Replacements in a helical minibinder against UPF0102 protein JF887_12635

An arginine on a helix of the target, UPF0102 protein JF887_12635, stood out at the binding site, where both helices of a 76-residue minibinder converged on its long, charged side chain. Nothing described here was made or assayed, and every structure and effect on binding is a computed prediction.

Target sequence: MRRPTTADHARRAPEALPPARPLRERVGHAGENAALNHLKDQGFRILARDWRSRIGQIDIVAEDGETLVIVEVKARRGVAFGLPEEAVDARKRQKLRLLLETYRSATRRQKQPCRIDVLGLLLDNHLAVTRCEHIRDAVSDS

Starting binder sequence: MVEEVRRQIREWTEDLRELIDEYREAVREYERAVRRGASRQTIREYRQFVRRLRQDIREAQARILILIILLILLLA

Folding the sequences together gives this model.
Amino acid sequence: MRRPTTADHARRAPEALPPARPLRERVGHAGENAALNHLKDQGFRILARDWRSRIGQIDIVAEDGETLVIVEVKARRGVAFGLPEEAVDARKRQKLRLLLETYRSATRRQKQPCRIDVLGLLLDNHLAVTRCEHIRDAVSDS
Amino acid sequence: MVEEVRRQIREWTEDLRELIDEYREAVREYERAVRRGASRQTIREYRQFVRRLRQDIREAQARILILIILLILLLA
């Protein structure tokens, strides 16, 4: 009896892939879209989204005037008592600093002033933004 | 109480496994950056990130040990 290739029987079942994304993934997409809209409204120029490297990814890369800004997006469904995590933990802060340096090197922007921003978003049950908190220069050595 | 302690041990153990995997990847990428002559600032950021991961691993190990001791005491 031949063994089918990897998950082949599941894929050959009569049911196609699920049509809807998981709620967590939909919240992430809505948050990223809202973050892009916010940044554009603030006059930022979007350079990249979901920029990937071997060490991780940057949600949004933008320019605020002359300044290169990488933006970490934190989106959550809003609850009256549950605030988005305000601080990026120490490990994530170090990773974002490394990612910024990696982007600057890969794009030859080492002389450009730069910073890291955090954009916190609360979404309602319909994934509409109810609160937006933009923390400029959220990850700084100085 | 015993169930809650067991749950926390499982969660911290998974966190520790993820931390160790991330640490190994970061060390490999750091070594690649050194070999390709990456800038001093890039090497510094890699070193700081690797150091942070090592610290988080030690903290996770310590928390798991404390929880195991607590579990032993609760089962006595």
């Amino acid at each position: 009896m031949r063994r089918p290739t990897t998950a082949d029987h599941a894929r050959r079942a009569p049911e196609a892939l699920p049509p809807a994304r998981p709620l967590r993934e939909r919240v992430g997409h809505a948050g990223e879209n809202a973050a892009l809209n916010h940044l554009k409204d603030q006059g930022f120029r979007i350079l990249a989204r979901d920029w990937r490297s071997r060490i991780g990814q940057i949600d949004i890369v933008a320019e605020d005037g002359e300044t290169l800004v990488i933006v970490e997006v934190k989106a959550r469904r809003g609850v009256a008592f549950g605030l988005p995590e305000e601080a990026v933990d120490a490990r994530k802060r170090q990773k974002l600093r490394l990612l910024l340096e990696t982007y600057r090197s890969a794009t030859r922007r080492q002389k450009q002033p730069c910073r890291i921003d955090v954009l916190g978003l609360l979404l309602d049950n319909h994934l509409a933004v109810t609160r937006c908190e933009h923390i400029r220069d959220a990850v700084s050595d100085s | 109480m015993v169930e809650e302690v067991r749950r926390q041990i499982r969660e911290w153990t998974e966190d520790l496994r993820e931390l160790i995997d991330e640490y190994r990847e970061a060390v490999r990428e750091y070594e690649r950056a050194v070999r390709r002559g990456a800038s001093r600032q890039t090497i510094r950021e890699y070193r700081q990130f690797v150091r942070r991961l090592r610290q988080d691993i030690r903290e996770a190990q310590a928390r798991i040990l404390i929880l195991i001791i607590l579990l032993i005491l609760l089962l006595a």

That arginine was R91. The site ran on from it through the target's helical residues Q94, K95, R97, L98, E101, T102 and R104, with R54, I55 and D141 in loops. In the starting model, the binder's first helix placed L19 by target R91, E22 by target K95, and E29 and R32 by the loop carrying R54. Its second helix, from Q41 to D56, followed the target's helical surface from E101 back to R91.

Every replacement below was in the binder. Each candidate was compared with the parent sequence, meaning the best design up to that point, and replacements were carried forward only where stated.

1. Q48H+F49S+D56L was predicted to be very harmful. In the parent sequence, binder F49 lay among target I55, Q94, K95 and L98, binder D56 formed a salt bridge with target R91, and binder Q48 only grazed target Q94 and R97. The candidate could not be placed reliably on the target. Losing a large ring and a charge pair together was a plausible cause, but the replacements could not be judged separately.

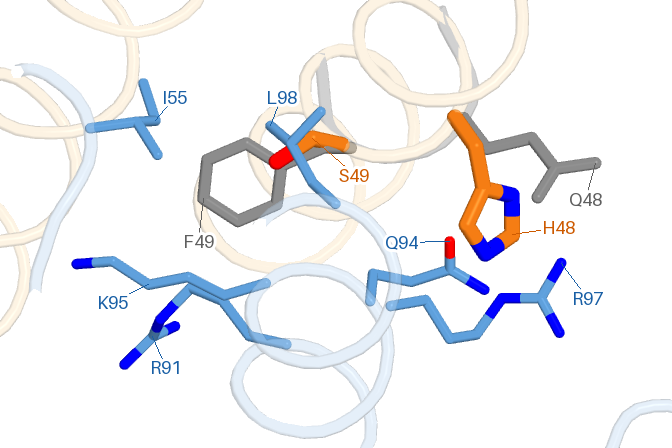
F49S and Q48H, with the candidate laid onto the earlier design's pose near target I55, Q94, K95 and L98; old side chains are gray, new ones orange and target residues blue. In every panel, a dashed line is a polar contact in that particular model; only those that persist from model to model count as bonds in the text.

2. E45L was predicted to strengthen binding. The glutamate, on the binder's second helix, had rested against target R97, L98 and E101 and formed a salt bridge with R97. Leucine gave up the bridge and kept the same neighbours. A nonpolar side chain probably suited L98 and the carbon stems of the charged residues better, and it also removed a negative charge from beside target E101. This candidate became the parent sequence.

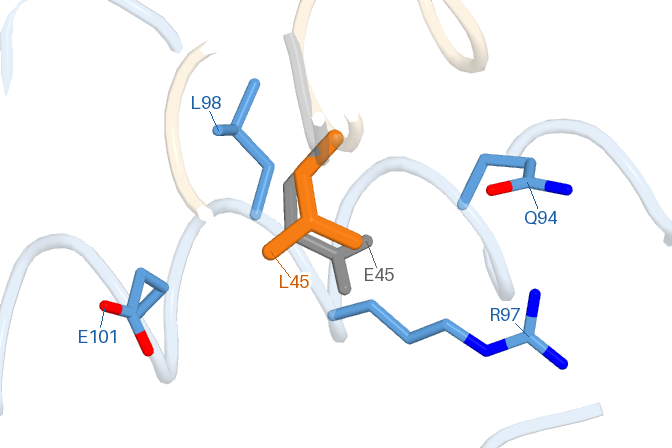
E45L beside target R97, L98 and E101.

3. E25Y+F49Q+R52L was predicted to bind far more weakly. Binder E25 had made only a glancing contact with target R54, F49 had leaned on target Q94, K95 and L98, and R52 had lain along target A90, R91 and Q94. No dependable bound arrangement emerged afterwards. As in the first candidate, a polar side chain had displaced the ring at position 49, which made that position a suspect, though the other replacements might have contributed.

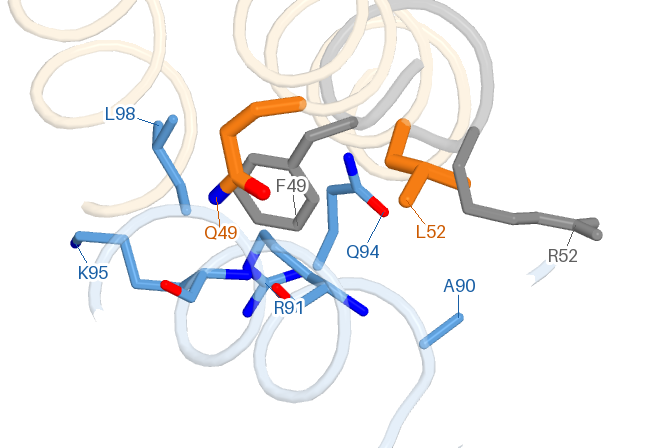
F49Q and R52L with target A90, R91, Q94, K95 and L98.

4. Q41R+T42L+Q55R was predicted to be helpful. At binder position 41, arginine kept the glutamine's contact with target E101 and added salt bridges to E101 and D141, although it came near the positive target R104. Binder L42 settled against target E101, whereas threonine had only brushed it and L98. Binder position 55 had no lasting contact before or after, and binder E25 now leaned on target R54. Pairing a positive charge with this acidic patch was the most evident explanation, but no replacement was isolated. All three entered the parent sequence.

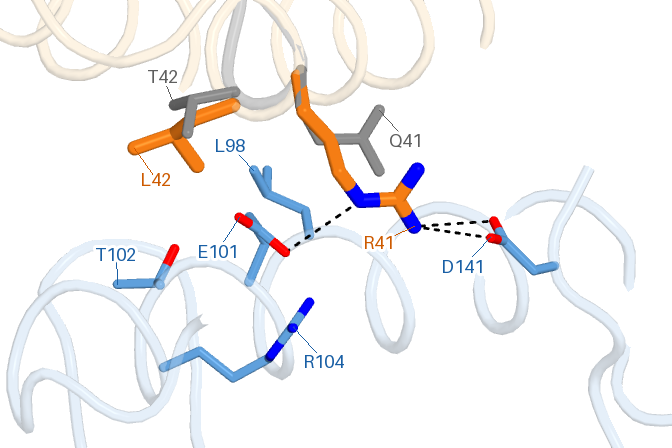
Q41R and T42L near target L98, E101, R104 and D141.

5. With E29K, binding was predicted to weaken sharply. The glutamate, on the binder's first helix, had touched target R54 and I55 and formed a salt bridge with R54. Lysine still reached both, but the bridge was gone. Binder E25 also lost its contact with target R54, while binder Y46 gained one with target I55. Repulsion was a likely factor, since the lysine added positive charge beside a target arginine that already had binder R32 nearby in the starting model.

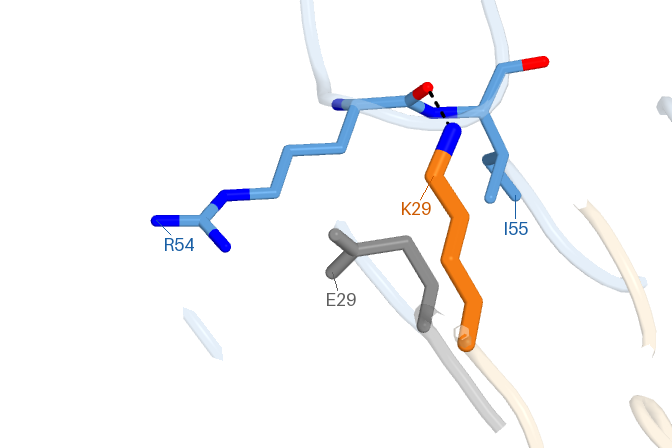
E29K next to target R54 and I55.

6. R52L was predicted to be harmless, with no clear gain. In the current parent sequence the arginine touched only target R91, and leucine spread across A90, R91 and Q94. Binder E22 gained a salt bridge to target R91, and new hydrogen bonds linked binder L45 and Q48 to target Q94, the former through backbone. The extra contacts brought no evident benefit, so R52 stayed. This tolerance suggested that R52L had not been the main problem in candidate 3.

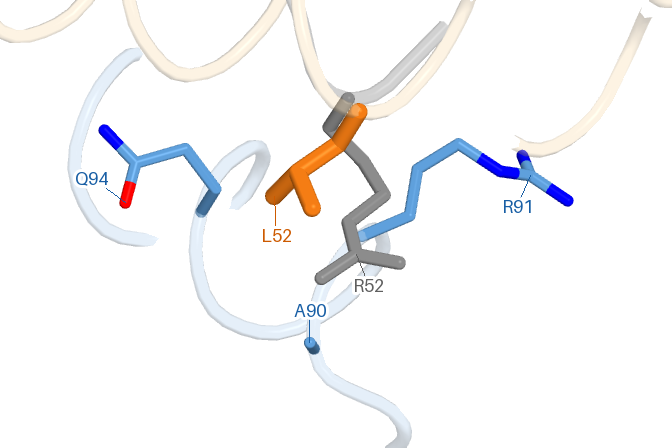
R52L alongside target A90, R91 and Q94.

7. The charge reversal E22K was predicted to weaken binding. Glutamate had reached from the binder's first helix to form a salt bridge with target K95, whereas lysine found no stable partner on the target. Because this replacement came alone, it supported the value of an acid opposite K95.

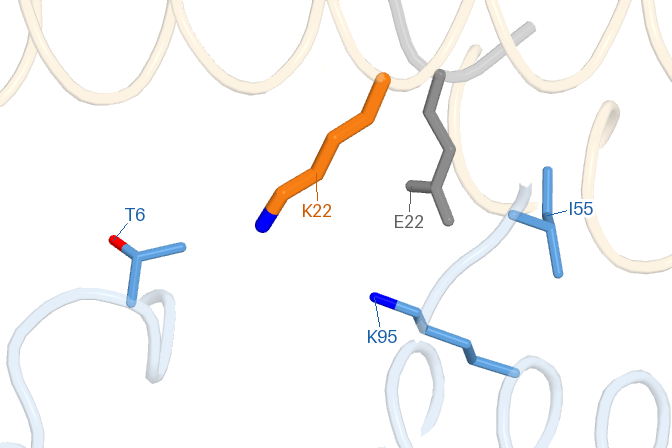
E22K with target I55 and K95.

8. R41Q+F49W+D56N was predicted to do substantial harm. Glutamine at binder position 41 still touched target E101 but lost the salt bridges to E101 and D141. Binder N56 lost the bridge to target R91 and scarcely reached it. Tryptophan at position 49 kept target K95 and L98 and exchanged Q94 for I55. Binder L19 and R52 also parted from target R91, and binder E25 from target R54, although binder E22 gained a bridge to R91 and binder L45 a backbone hydrogen bond to target Q94. With charge pairs removed at both ends of the site, the tryptophan's own effect remained unknown.

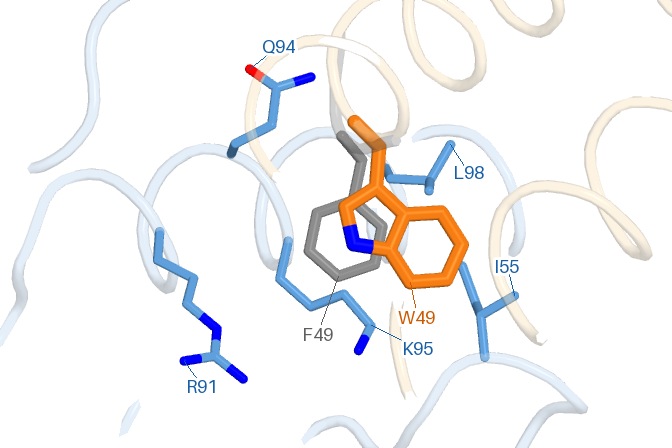
F49W among target I55, Q94, K95 and L98.

9. Y46R was predicted to bind more weakly than the parent sequence. The tyrosine, on the binder's second helix, had rested on target L98. Arginine kept that contact and added a hydrogen bond to target T102, so the contacts alone did not explain the result. An aromatic ring may simply have covered the leucine better than a flexible, charged chain.

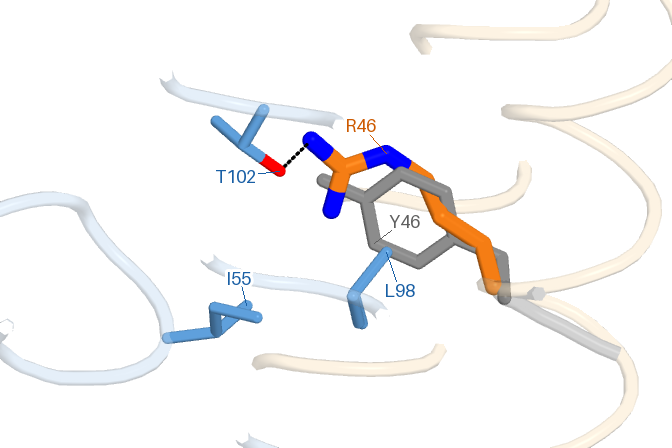
Y46R near target I55, L98 and T102.

10. For L19Q+E29D, the predicted effect was harmful. Binder Q19 touched target R91, as leucine had. Aspartate, one carbon shorter than glutamate, stayed against target R54 and I55 but made no salt bridge. Binder E25 lost contact with target R54, and binder E22 gained a bridge to target R91. Either the shorter acid or the more polar cover for R91 could have been responsible.

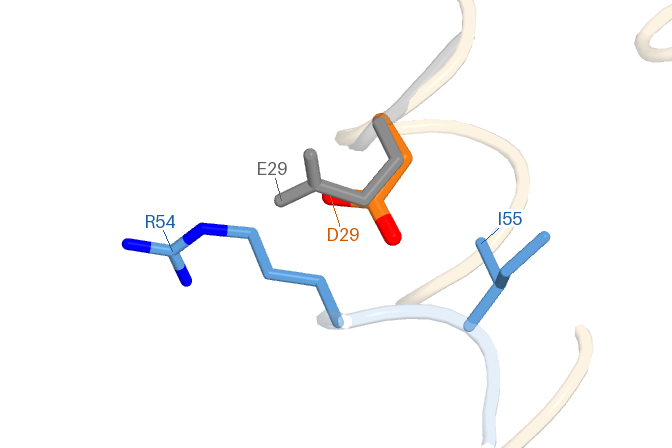
E29D beside target R54 and I55.

11. L53E+D56W was predicted to weaken binding greatly. Both positions, on the binder's second helix, faced target R91. E53 traded the leucine's nonpolar contact for a salt bridge, while W56 stayed against the arginine but lost the aspartate's bridge. Binder E22 also paired with R91. However, binder L45 came away from target R97 and L98, and binder R52 from R91. The new charge pairs apparently could not make up for poorer seating of the helix.

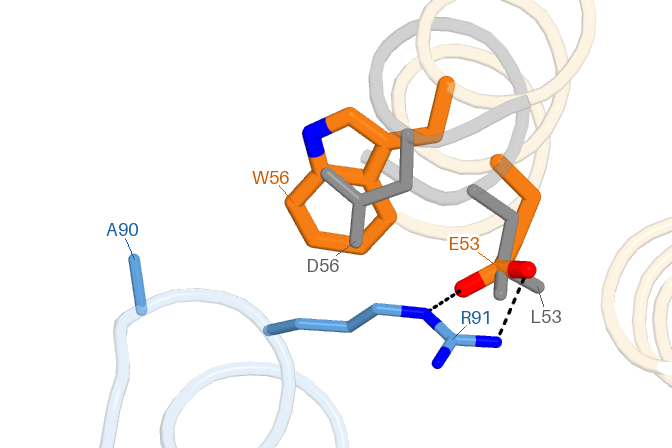
L53E and D56W around target A90 and R91.

12. The combination L19K+L42Q+F49Q was predicted to be severely harmful. It put polar side chains where the binder's nonpolar ones had met the target: L19 at R91, L42 at E101, and F49 at Q94, K95 and L98. The modelling found no trustworthy complex. Blame could not be divided, but this was again the result when position 49 lost its ring.

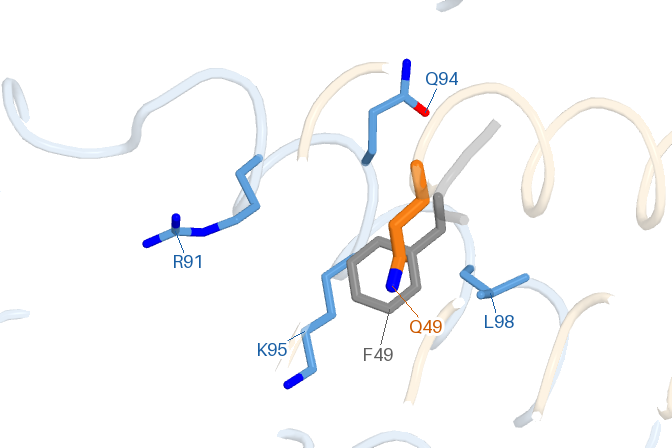
F49Q with target R91, Q94, K95 and L98.

13. L53R was predicted to be harmful. Arginine kept the leucine's contact with target R91 and added hydrogen bonds to that residue's backbone and to target Q94. Binder D15 gained a salt bridge to R91, and binder Q48 a backbone hydrogen bond to Q94. Yet binder L45 again lost target R97 and L98, and binder R52 lost R91. These losses had now accompanied both charges at position 53, suggesting that leucine helped seat the second helix.

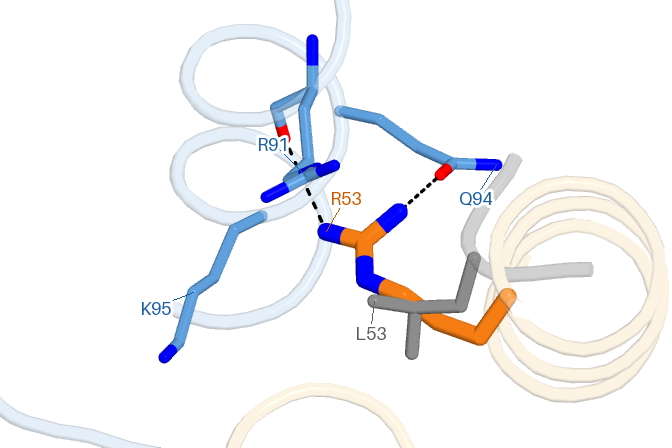
L53R near target R91, Q94 and K95.

14. F49R alone was predicted to bind much more weakly. The phenylalanine had sat against target Q94, K95 and L98, and with arginine there the binder had no reliable placement. This isolated the sensitivity of position 49. The ring probably covered L98 and the carbon chain of K95, a surface poorly suited to another positive charge.

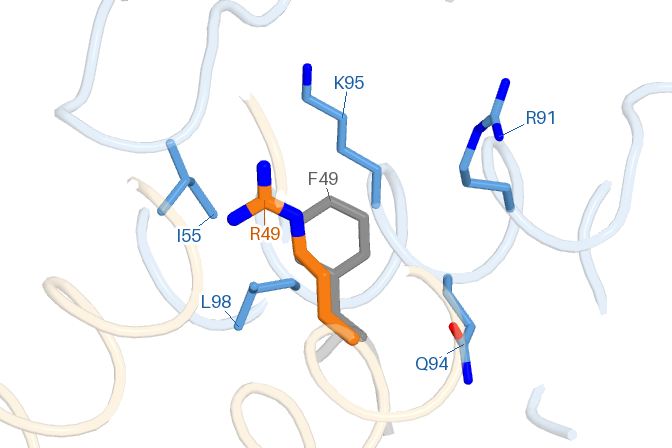
F49R with target I55, Q94, K95 and L98.

15. E25D was predicted to leave binding essentially unchanged and was not kept. The shorter acid no longer held the glutamate's contact with target R54. Binder E29 lost its salt bridge to R54, while binder Y46 gained contact with target I55. The bridge therefore seemed dispensable, and its loss alone was unlikely to explain candidates 5 and 10.

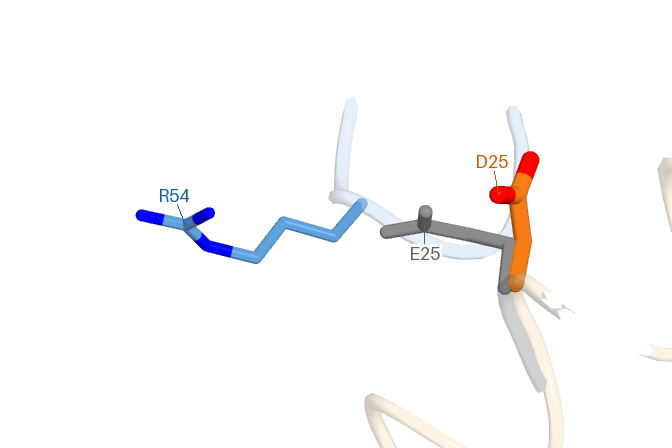
E25D near target R54.

16. E25N+F49Y was predicted to bind more tightly. Where binder E25 had merely leaned on target R54, asparagine made a hydrogen bond to its backbone. Tyrosine preserved the ring's contacts with target Q94, K95 and L98 and also reached I55. Binder Y46 gained target I55 too, while the bridge from binder E29 to target R54 again disappeared. A closer fit to the loop may have explained the gain, though neither replacement could be credited alone. Both passed into the parent sequence.

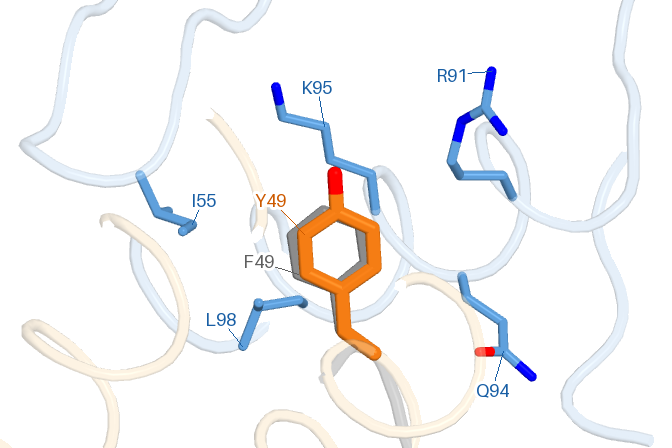
F49Y among target I55, Q94, K95 and L98.

17. Y49S+D56E was predicted to be very harmful. Binder Y49 had spanned target I55, Q94, K95 and L98, and binder D56 had paired with target R91. The candidate gave no credible bound structure. Glutamate preserved the negative charge, while serine removed the ring, so the earlier results pointed to position 49 as the likelier cause.

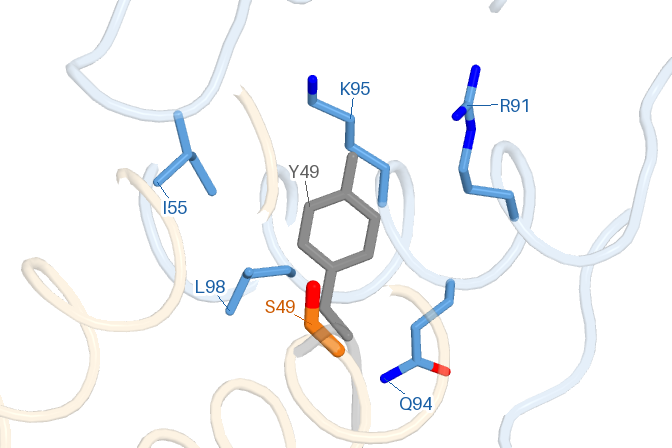
Y49S with target I55, R91, Q94, K95 and L98.

The best design overall was candidate 16, carrying E25N+Q41R+T42L+E45L+F49Y+Q55R relative to the start. It was predicted to bind far more tightly than the starting binder, and its interface was modelled with confidence.

Final binder sequence: MVEEVRRQIREWTEDLRELIDEYRNAVREYERAVRRGASRRLIRLYRQYVRRLRRDIREAQARILILIILLILLLA

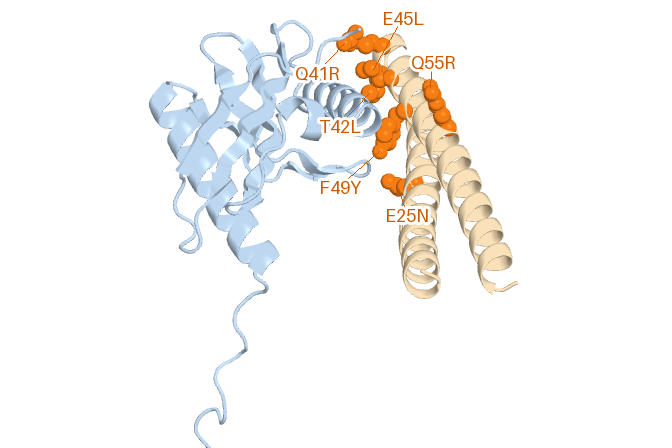
The whole final complex, with the target pale blue, the binder pale orange and the side chains that differ from the start as orange spheres.

Above all, the predictions favored an aromatic ring at binder position 49, phenylalanine or tyrosine, against target I55, Q94, K95 and L98. Around it they favored L45 and Y46 on target L98, and L53 against target R91. Complementary charges flanked this core: binder E22 faced target K95, binder D56 faced target R91, and binder R41 faced target E101 and D141. Only E22 among these was varied alone. The best design also held target R54 through a backbone hydrogen bond from binder N25, and kept binder L19 and L42 against target R91 and E101. Binder position 52 accepted arginine or leucine.

The predictions disfavored serine, glutamine or arginine at binder position 49, lysine at 22 or 29, and arginine at 46 or 53. Added hydrogen bonds and salt bridges were not expected to repay a loss of nonpolar contact along the second helix.